# A helical minibinder against endoribonuclease YbeY

The starting design was a 91-residue minibinder that laid two helices against endoribonuclease YbeY from Planctomycetota. All structures here were modelled, so every effect on binding is a prediction, not a measurement.

Target sequence: MNIEIANRQKALRWRSDVIRRTLEAALEAEGRDADLSVALVGNEEMAALNERFLGRSGPTDVLAFPYGDEGGLVSGEIVVNAELALRQAEGRGHSATDELLLYLVHGALHLLGYDDRAPAGRRRMRERERQVLSGLGRKVESRRPRGGEGSAGRG

Starting binder: MEEEKEERIEDLLEWFEFRIERAEKKFERQIERLEKKFDEKIEKTGDEEKKKQLRKRAEEAIKKIQERVDNFLERMQKFFEEEIEPILERD

A model of the two together, with the target as the first chain:
């Protein structure tokens, strides 16, 4: 399994070993091997990516760019918003690091073919997210609804 | 202020190049893994018609990866033109 990390933000302190172990746990829970790129960004860069690649306005919490899985190797890029993780963790029962890891697991599940557009799919993703993180000794609250499409008021 | 703008531009260009390089490496690994899997299946098969079918399937799968590479590069070129090039062209 190959996981490459690029840090492009200064808002949240991060550790590469924690990120790698979290993504490894998510992929191992699905019995899959992977080749992943991870980028830690802020609101400004996330908004640019969200707009130019998905046609959505504003920043969001996580983007996943699939490169395919031919030959049984899950390949893709996960981009997570560390500034949003810091803000969203305020008033929650877990840390900003836990919030960031939740975004990472969410992105990994999308690359694995999970879909959260319907209520049943959302429940499956939330349960798997909780399962992966609890296996690492982390208790997290469920991901809040995506704020990228109208997050200016939550800012 | 001029120094902060130049540092931001250099960071964006570096990240842009990094994303392309890493994605191309991932596409290469997919092709290599795919070829290895099909070669192993073909070697274990004694039936010449089955071998022909396996080779055709491998060619089709590689073509899909190549199409994803083309689409990826096209999207990255568009991102460059819309997000990076305007910054470089300002006075």
């Amino acid at each position: 399994m190959n996981i490459e990390i690029a840090n492009r933000q200064k808002a949240l302190r991060w550790r590469s070993d924690v990120i790698r172990r979290t993504l490894e746990a998510a992929l191992e829970a699905e019995g899959r091997d992977a080749d992943l790129s991870v980028a830690l960004v802020g609101n400004e860069e996330m908004a640019a990516l969200n707009e130019r690649f998905l046609g959505r306005s504003g920043p969001t919490d996580v983007l996943a760019f699939p490169y395919g899985d031919e030959g049984g190797l899950v390949s893709g890029e996960i981009v997570v918003n560390a500034e949003l993780a810091l803000r969203q963790a305020e008033g929650r029962g877990h840390s900003a690091t836990d919030e960031l890891l939740l975004y990472l697991v969410h992105g990994a599940l999308h690359l694995l073919g999970y879909d959260d557009r319907a209520p049943a799919g959302r429940r499956r993703m939330r349960e798997r997210e909780r399962q992966v993180l609890s296996g690492l000794g982390r208790k997290v609250e469920s991901r809040r609804p995506r704020g990228g499409e109208g997050s200016a008021g939550r800012g | 202020m001029e120094e902060e703008k130049e540092e931001r531009i250099e960071d964006l260009l570096e990240w842009f190049e990094f994303r392309i390089e890493r994605a191309e490496k991932k596409f290469e690994r997919q092709i290599e893994r795919l070829e290895k899997k099909f070669d192993e299946k073909i070697e274990k098969t004694g039936d010449e018609e089955k071998k022909k079918q396996l080779r055709k399937r491998a060619e089709e799968a590689i073509k899909k990866i190549q199409e994803r590479v083309d689409n990826f590069l096209e999207r990255m070129q568009k991102f460059f033109e819309e997000e990076i090039e305007p910054i470089l062209e300002r006075d």

The binder's first helix crossed the target's strands, setting Trp15 against a largely nonpolar patch and pairing basic side chains with the target's Glu4, Asp35 and Glu77. The second reached a target helix bearing Leu49, Arg52 and Phe53. Both binder helices touched the target's Tyr67.

## Trial 1: F79Y

Phe79, in the binder's second helix, rested against the target's Leu49, Arg52 and Phe53. As a result of F79Y, predicted affinity increased, and the variant became the template. Tyrosine kept the same neighbours. Its hydroxyl may suit a patch with a polar edge, though no new hydrogen bond appeared.

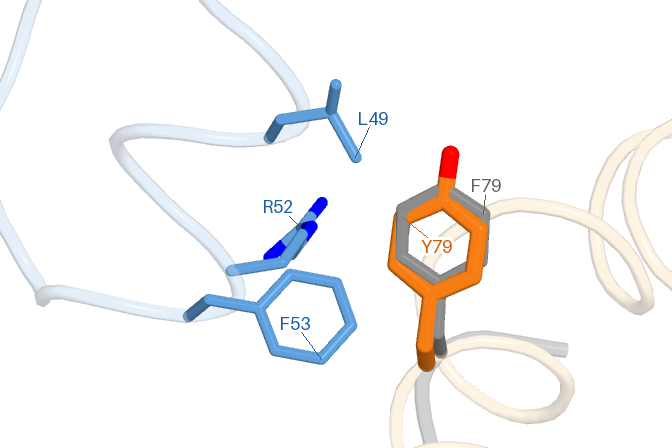
F79Y, with the old side chain in gray, the new in orange, and the target's Leu49, Arg52 and Phe53 in blue. Only one of the repeated predictions is pictured each time, with dashes for its possible hydrogen bonds; the text counts only contacts that most of the models share.

## Trial 2: L34H, E82M

The binder's Leu34 touched the target's Glu70, and its Glu82 lay against the target's Arg52. The variant was predicted to associate far less readily than the template. Both replacements kept those contacts, but the binder's Gln30 switched a backbone partner and its Arg75 lost a hydrogen bond. Removing negative charge beside the target's Arg52 may also have hurt.

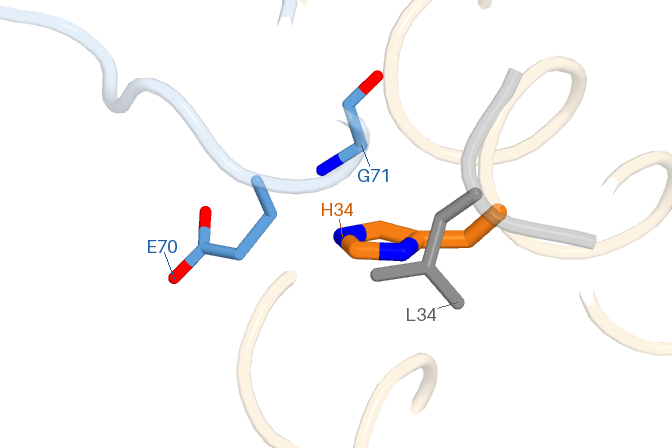
L34H beside the target's Glu70 and Gly71.

## Trial 3: R8E, D11S, A23L, R68F

In the template, binder Arg8 had no steady partner. Binder Asp11 and Arg68 formed salt bridges with the target's Arg8 and Glu70, respectively, and binder Ala23 touched target Tyr67. In the predictions, this form performed far worse than the template. It could not be placed reliably on the target, so no single replacement could be blamed.

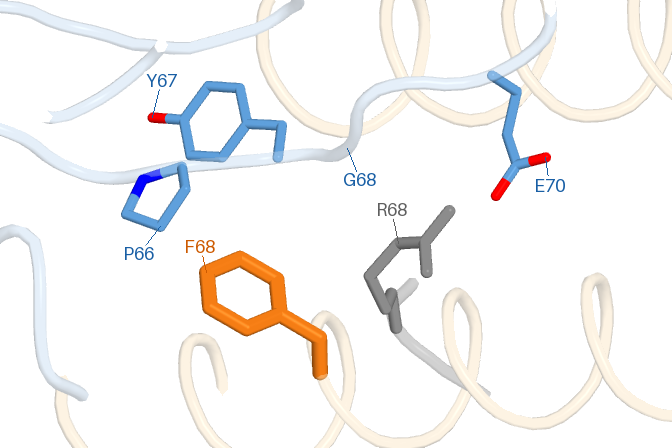
R68F near the target's Pro66, Tyr67, Gly68 and Glu70.

## Trial 4: R19Q, A23L, Q30V, Y79F

Binder Arg19 paired with target Glu77, binder Ala23 touched target Tyr67, and binder Gln30 hydrogen-bonded to the target's backbone at Tyr67 and Glu70. Y79F restored the original ring against the target helix. The modelled variant fared much worse than the template, and its position was uncertain. Removing polar anchors while undoing the earlier gain was a plausible cause.

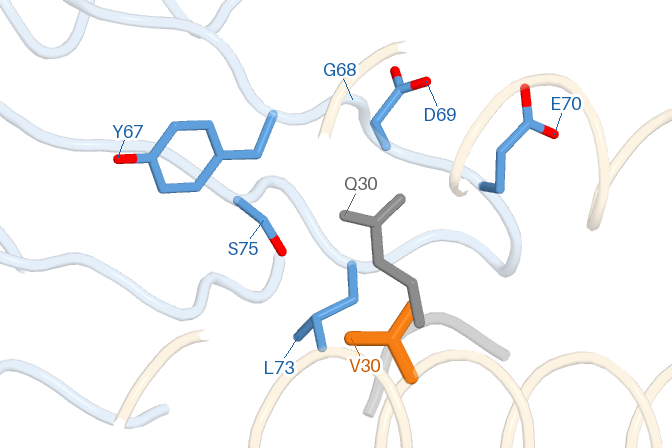
Q30V, laid onto the earlier design's pose, near the target's Tyr67, Glu70 and Ser75.

## Trial 5: M76I

The binder's Met76 leaned on the target's Phe53. With M76I, predicted affinity decreased. Isoleucine made no lasting contact, and the neighbouring binder Arg75 lost its hydrogen bond to that phenylalanine's backbone. The shorter, branched side chain probably lacked methionine's reach.

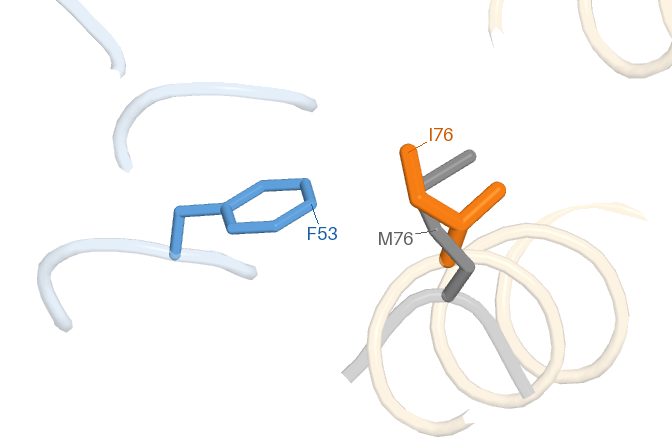
M76I beside the target's Phe53.

## Trial 6: R8H, W15Q, I65V, R68V

Binder Trp15 lay against the target's Arg8, Val41 and Glu45. The binder's Ile65 and Arg68 both met target Glu70, while its own Arg8 had no regular contact. The variant was expected to associate much less readily than the template. No dependable binding arrangement emerged, perhaps because a broad aromatic surface and a salt bridge were removed together.

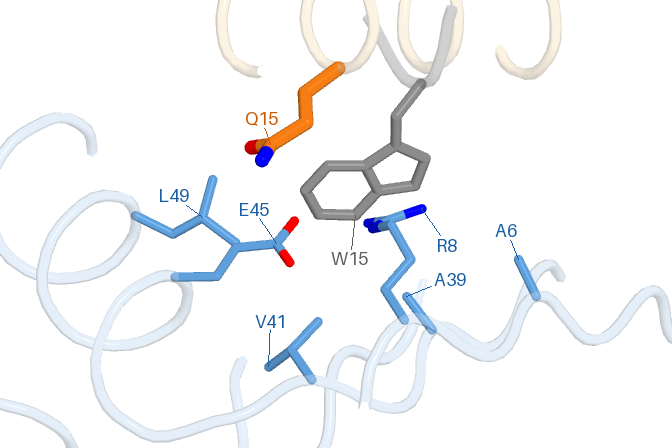
W15Q among the target's Arg8, Ala39, Val41, Glu45 and Leu49.

## Trial 7: A23D, Q30E, K64R, E83H

The binder's Ala23 and Gln30 both contacted target Tyr67, while its Lys64 and Glu83 formed salt bridges with the target's Glu70 and Arg52, respectively. This form's computed performance was far worse than the template's, and its placement was unresolved. The added carboxylates may have been repelled by an already acidic target face.

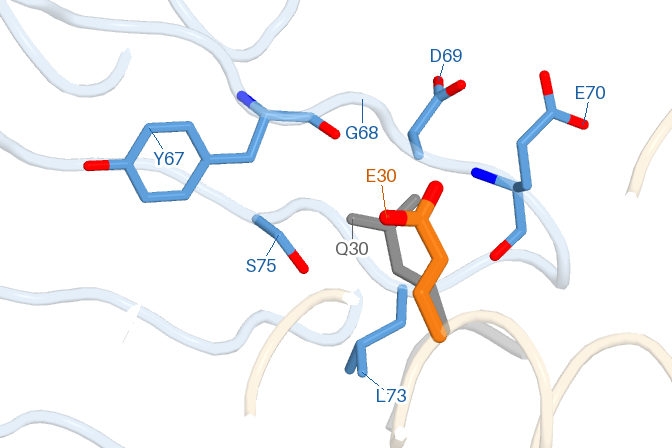
Q30E, superimposed on the earlier design's pose, near the target's Tyr67, Asp69 and Glu70.

## Trial 8: Q30S

Binder Gln30 bonded to the backbone of the target's Tyr67 and Glu70 and touched its Ser75. Against the target, the Q30S variant was predicted to perform worse than the template. Serine only grazed the target's Glu70, Leu73 and Ser75. Although polar, it was apparently too short to make glutamine's hydrogen bonds.

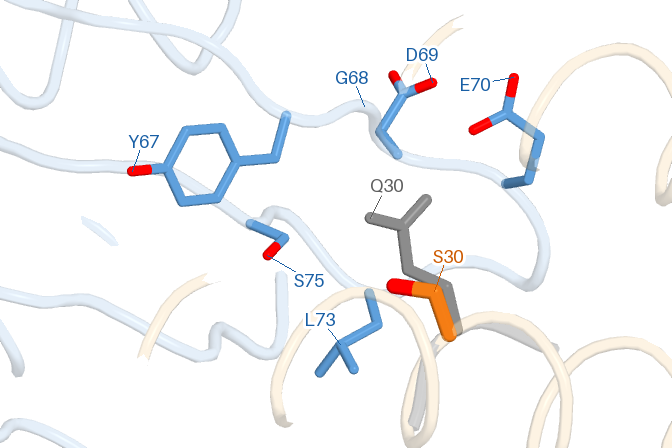
Q30S with the target's Tyr67, Glu70, Leu73 and Ser75.

## Trial 9: K26I, R29L, Q30L, E82D

Binder Lys26 formed salt bridges with the target's Glu4 and Asp35 and a hydrogen bond with its Ser37. The binder's Arg29, Gln30 and Glu82 met the target's Asp35, backbone and Arg52, respectively. As a result of these replacements, predicted affinity fell sharply. The binder's Ile26, Leu30 and Asp82 still sat against the target, and Leu29 brushed it. Nonpolar contact seemingly could not repay the lost salt bridges and hydrogen bonds.

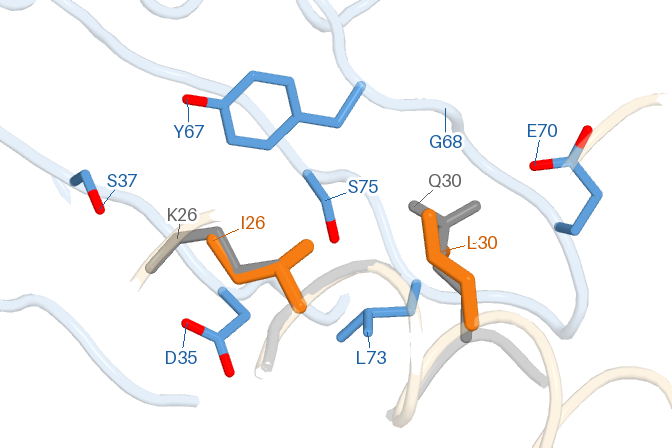
K26I and Q30L near the target's Asp35, Ser37, Tyr67 and Ser75.

## Trial 10: R75T

Binder Arg75 touched the target's Phe53 and Gly155 and hydrogen-bonded to their backbones. The R75T variant was modelled as associating less readily than the template. Threonine still touched the phenylalanine but made neither bond, probably for lack of length.

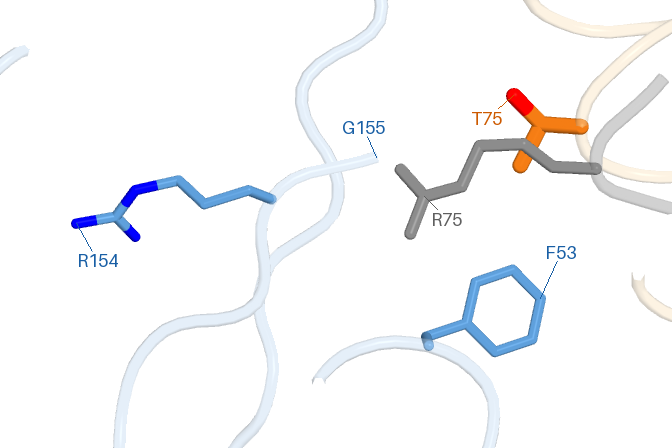
R75T with the target's Phe53, Arg154 and Gly155.

## Trial 11: E43A

Glu43, in the binder's first helix, had no persistent target contact. The E43A form was predicted to perform on a par with the template and was not kept. Alanine made no contact either, and a shift in the neighbours of binder Trp15 had no evident net effect.

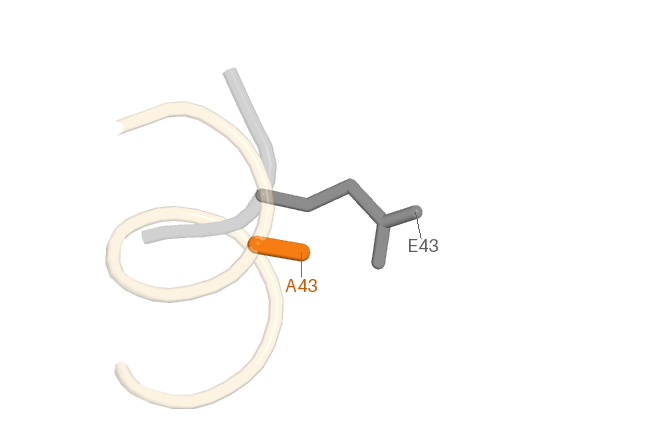
E43A, with no target residue near enough to draw.

## Trial 12: L12I, R19E

Binder Leu12 skimmed the target's Arg8 and Glu45, and binder Arg19 formed a salt bridge with target Glu77. In the modelling, the variant performed far worse than the template and found no convincing position. Charge reversal opposite that glutamate was the likelier cause, though it was not tested alone.

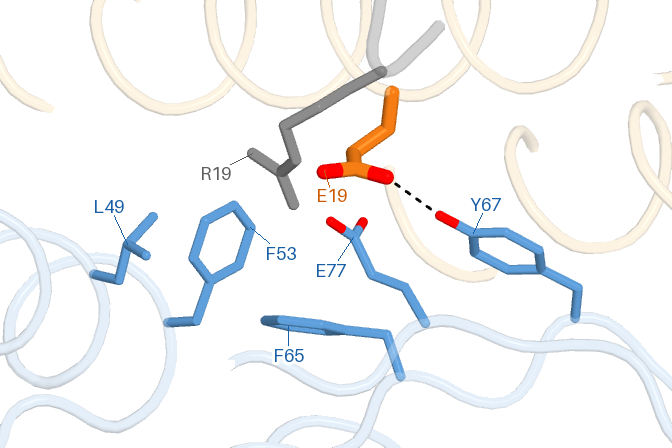
R19E near the target's Phe65, Tyr67 and Glu77.

## Trial 13: D11S, R22T

Binder Asp11 paired with target Arg8 but also sat near the like-charged target Glu45. Binder Arg22 formed a salt bridge with target Glu4. With D11S and R22T, predicted affinity increased, and both joined F79Y in the template. Binder Ser11 hydrogen-bonded to target Arg8, while binder Thr22 stayed against target Glu4 and bonded to target Ser37. These bonds and relief of repulsion may together have outweighed the lost salt bridges.

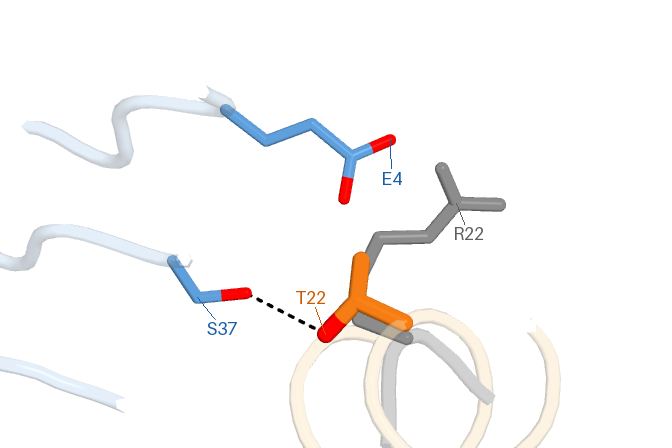
R22T beside the target's Glu4 and Ser37.

## Trial 14: K26H

Binder Lys26 still held the target's Glu4, Asp35 and Ser37 through polar contacts. The K26H variant was predicted to associate less readily than the template. Histidine preserved the packing but lost the salt bridges and hydrogen bond, presumably because it is shorter and mostly uncharged. A new bridge from binder Lys25 to target Glu4 did not appear to compensate.

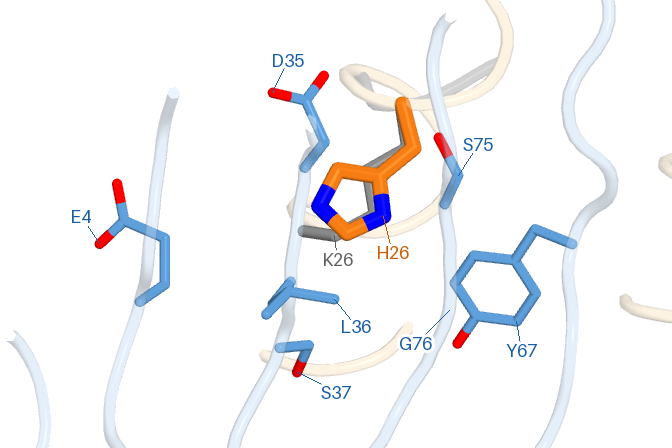
K26H among the target's Glu4, Asp35, Ser37 and Tyr67.

## Trial 15: Q53E

Gln53, in the binder's second helix, had no stable partner on the target. The Q53E form was computed to perform about as well as the template and was not adopted. Glutamate also stayed out of the interface, which likely explained why its charge mattered little.

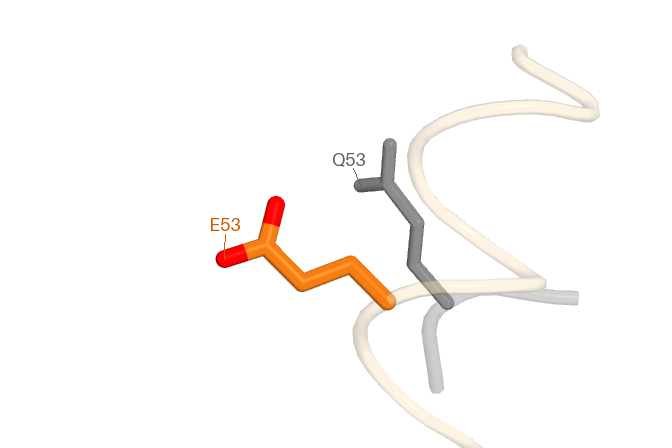
Q53E, with no target residue within drawing distance.

## Trial 16: K37E

Binder Lys37 touched the target's loop at Gly71 and hydrogen-bonded to its backbone. The K37E variant performed on par with the template in the predictions, and lysine was retained. Glutamate made only glancing contact, suggesting that this hydrogen bond contributed little.

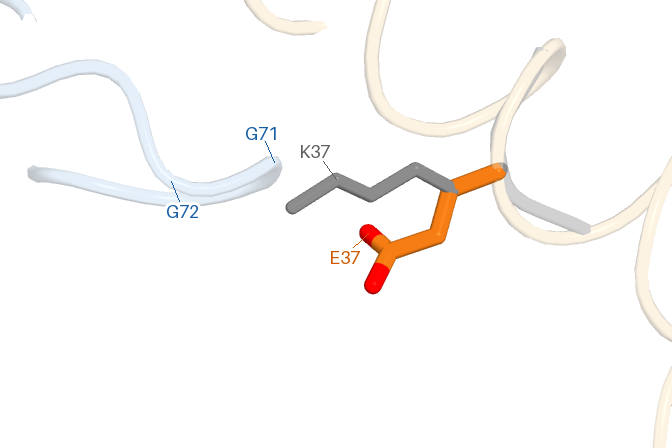
K37E beside the target's Gly71 and Gly72.

## Trial 17: A23H, R33A, V69F, F72Q

The binder's Ala23 and Phe72 touched target Tyr67, while its Val69 had no steady contact. Binder Arg33 formed a salt bridge with the target's Asp33 and met its Gly71 and Leu73. As a result of these replacements, predicted affinity increased, and all were carried forward.

The binder's His23, Phe69 and Gln72 now gathered around target Tyr67, and the glutamine hydrogen-bonded to the backbone of target Pro66. Binder Ala33 stayed against the loop without the salt bridge, and binder Phe18 spread further across the target's strands. Fuller enclosure of the tyrosine may explain the gain, but no replacement was isolated.

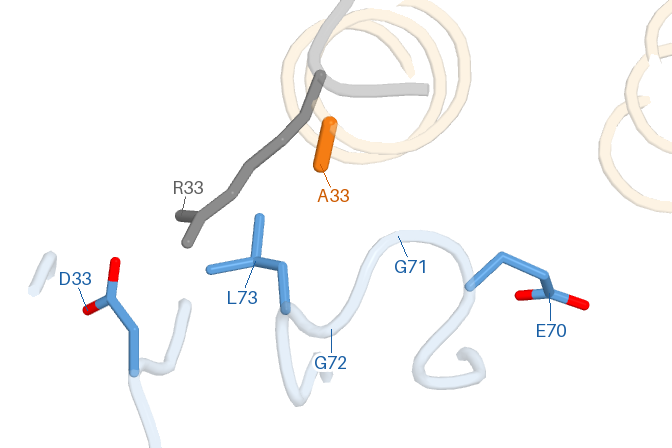
R33A near the target's Asp33, Gly71 and Leu73.

## The final design: D11S, R22T, A23H, R33A, V69F, F72Q, F79Y

The trial 17 variant was the best overall. Its predicted binding was far better than that of the starting design, and its interface was modelled with confidence.

Final binder: MEEEKEERIESLLEWFEFRIETHEKKFERQIEALEKKFDEKIEKTGDEEKKKQLRKRAEEAIKKIQERFDNQLERMQKYFEEEIEPILERD

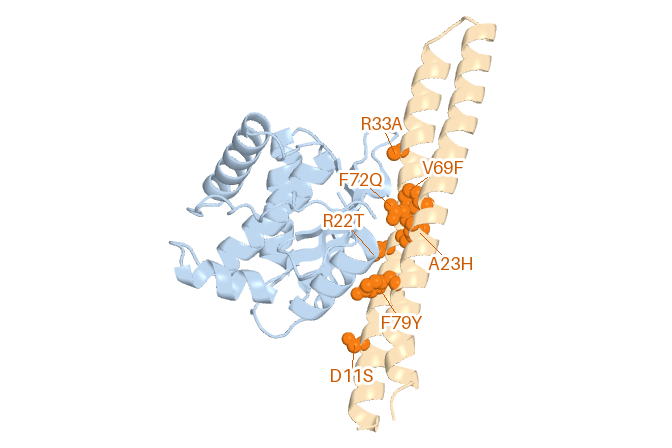
The whole final complex, with the target in pale blue, the binder in pale orange, and side chains that differ from the start as orange spheres.

## What the target wants from a binder

The predictions favored aromatic side chains on the target's less polar patches: binder Trp15 near target Val41, binder Phe18 over the strands, and binder Tyr79 against the helix bearing target Phe53. Nearby, the binder's long Arg75 and Met76 did better than shorter, branched replacements. Around target Tyr67, the binder's His23, Phe69 and Gln72 were favored as a group, together with Ala33.

The target's acidic face and exposed backbone favored positive charge at binder positions 19 and 26 and a long hydrogen-bonding glutamine at 30, with single replacements supporting the latter two. Not every salt bridge was needed, since small hydroxyl-bearing residues at binder positions 11 and 22 were favored as a pair. The changes tried at binder positions 37, 43 and 53 made little difference.

The predictions argued against shortening side chains whose hydrogen bonds anchored the interface. Less certainly, because the replacements came in groups, they also argued against removing binder Trp15 or Arg68, making binder positions 26, 29 and 30 nonpolar, or placing acids at 19, 23 or 30.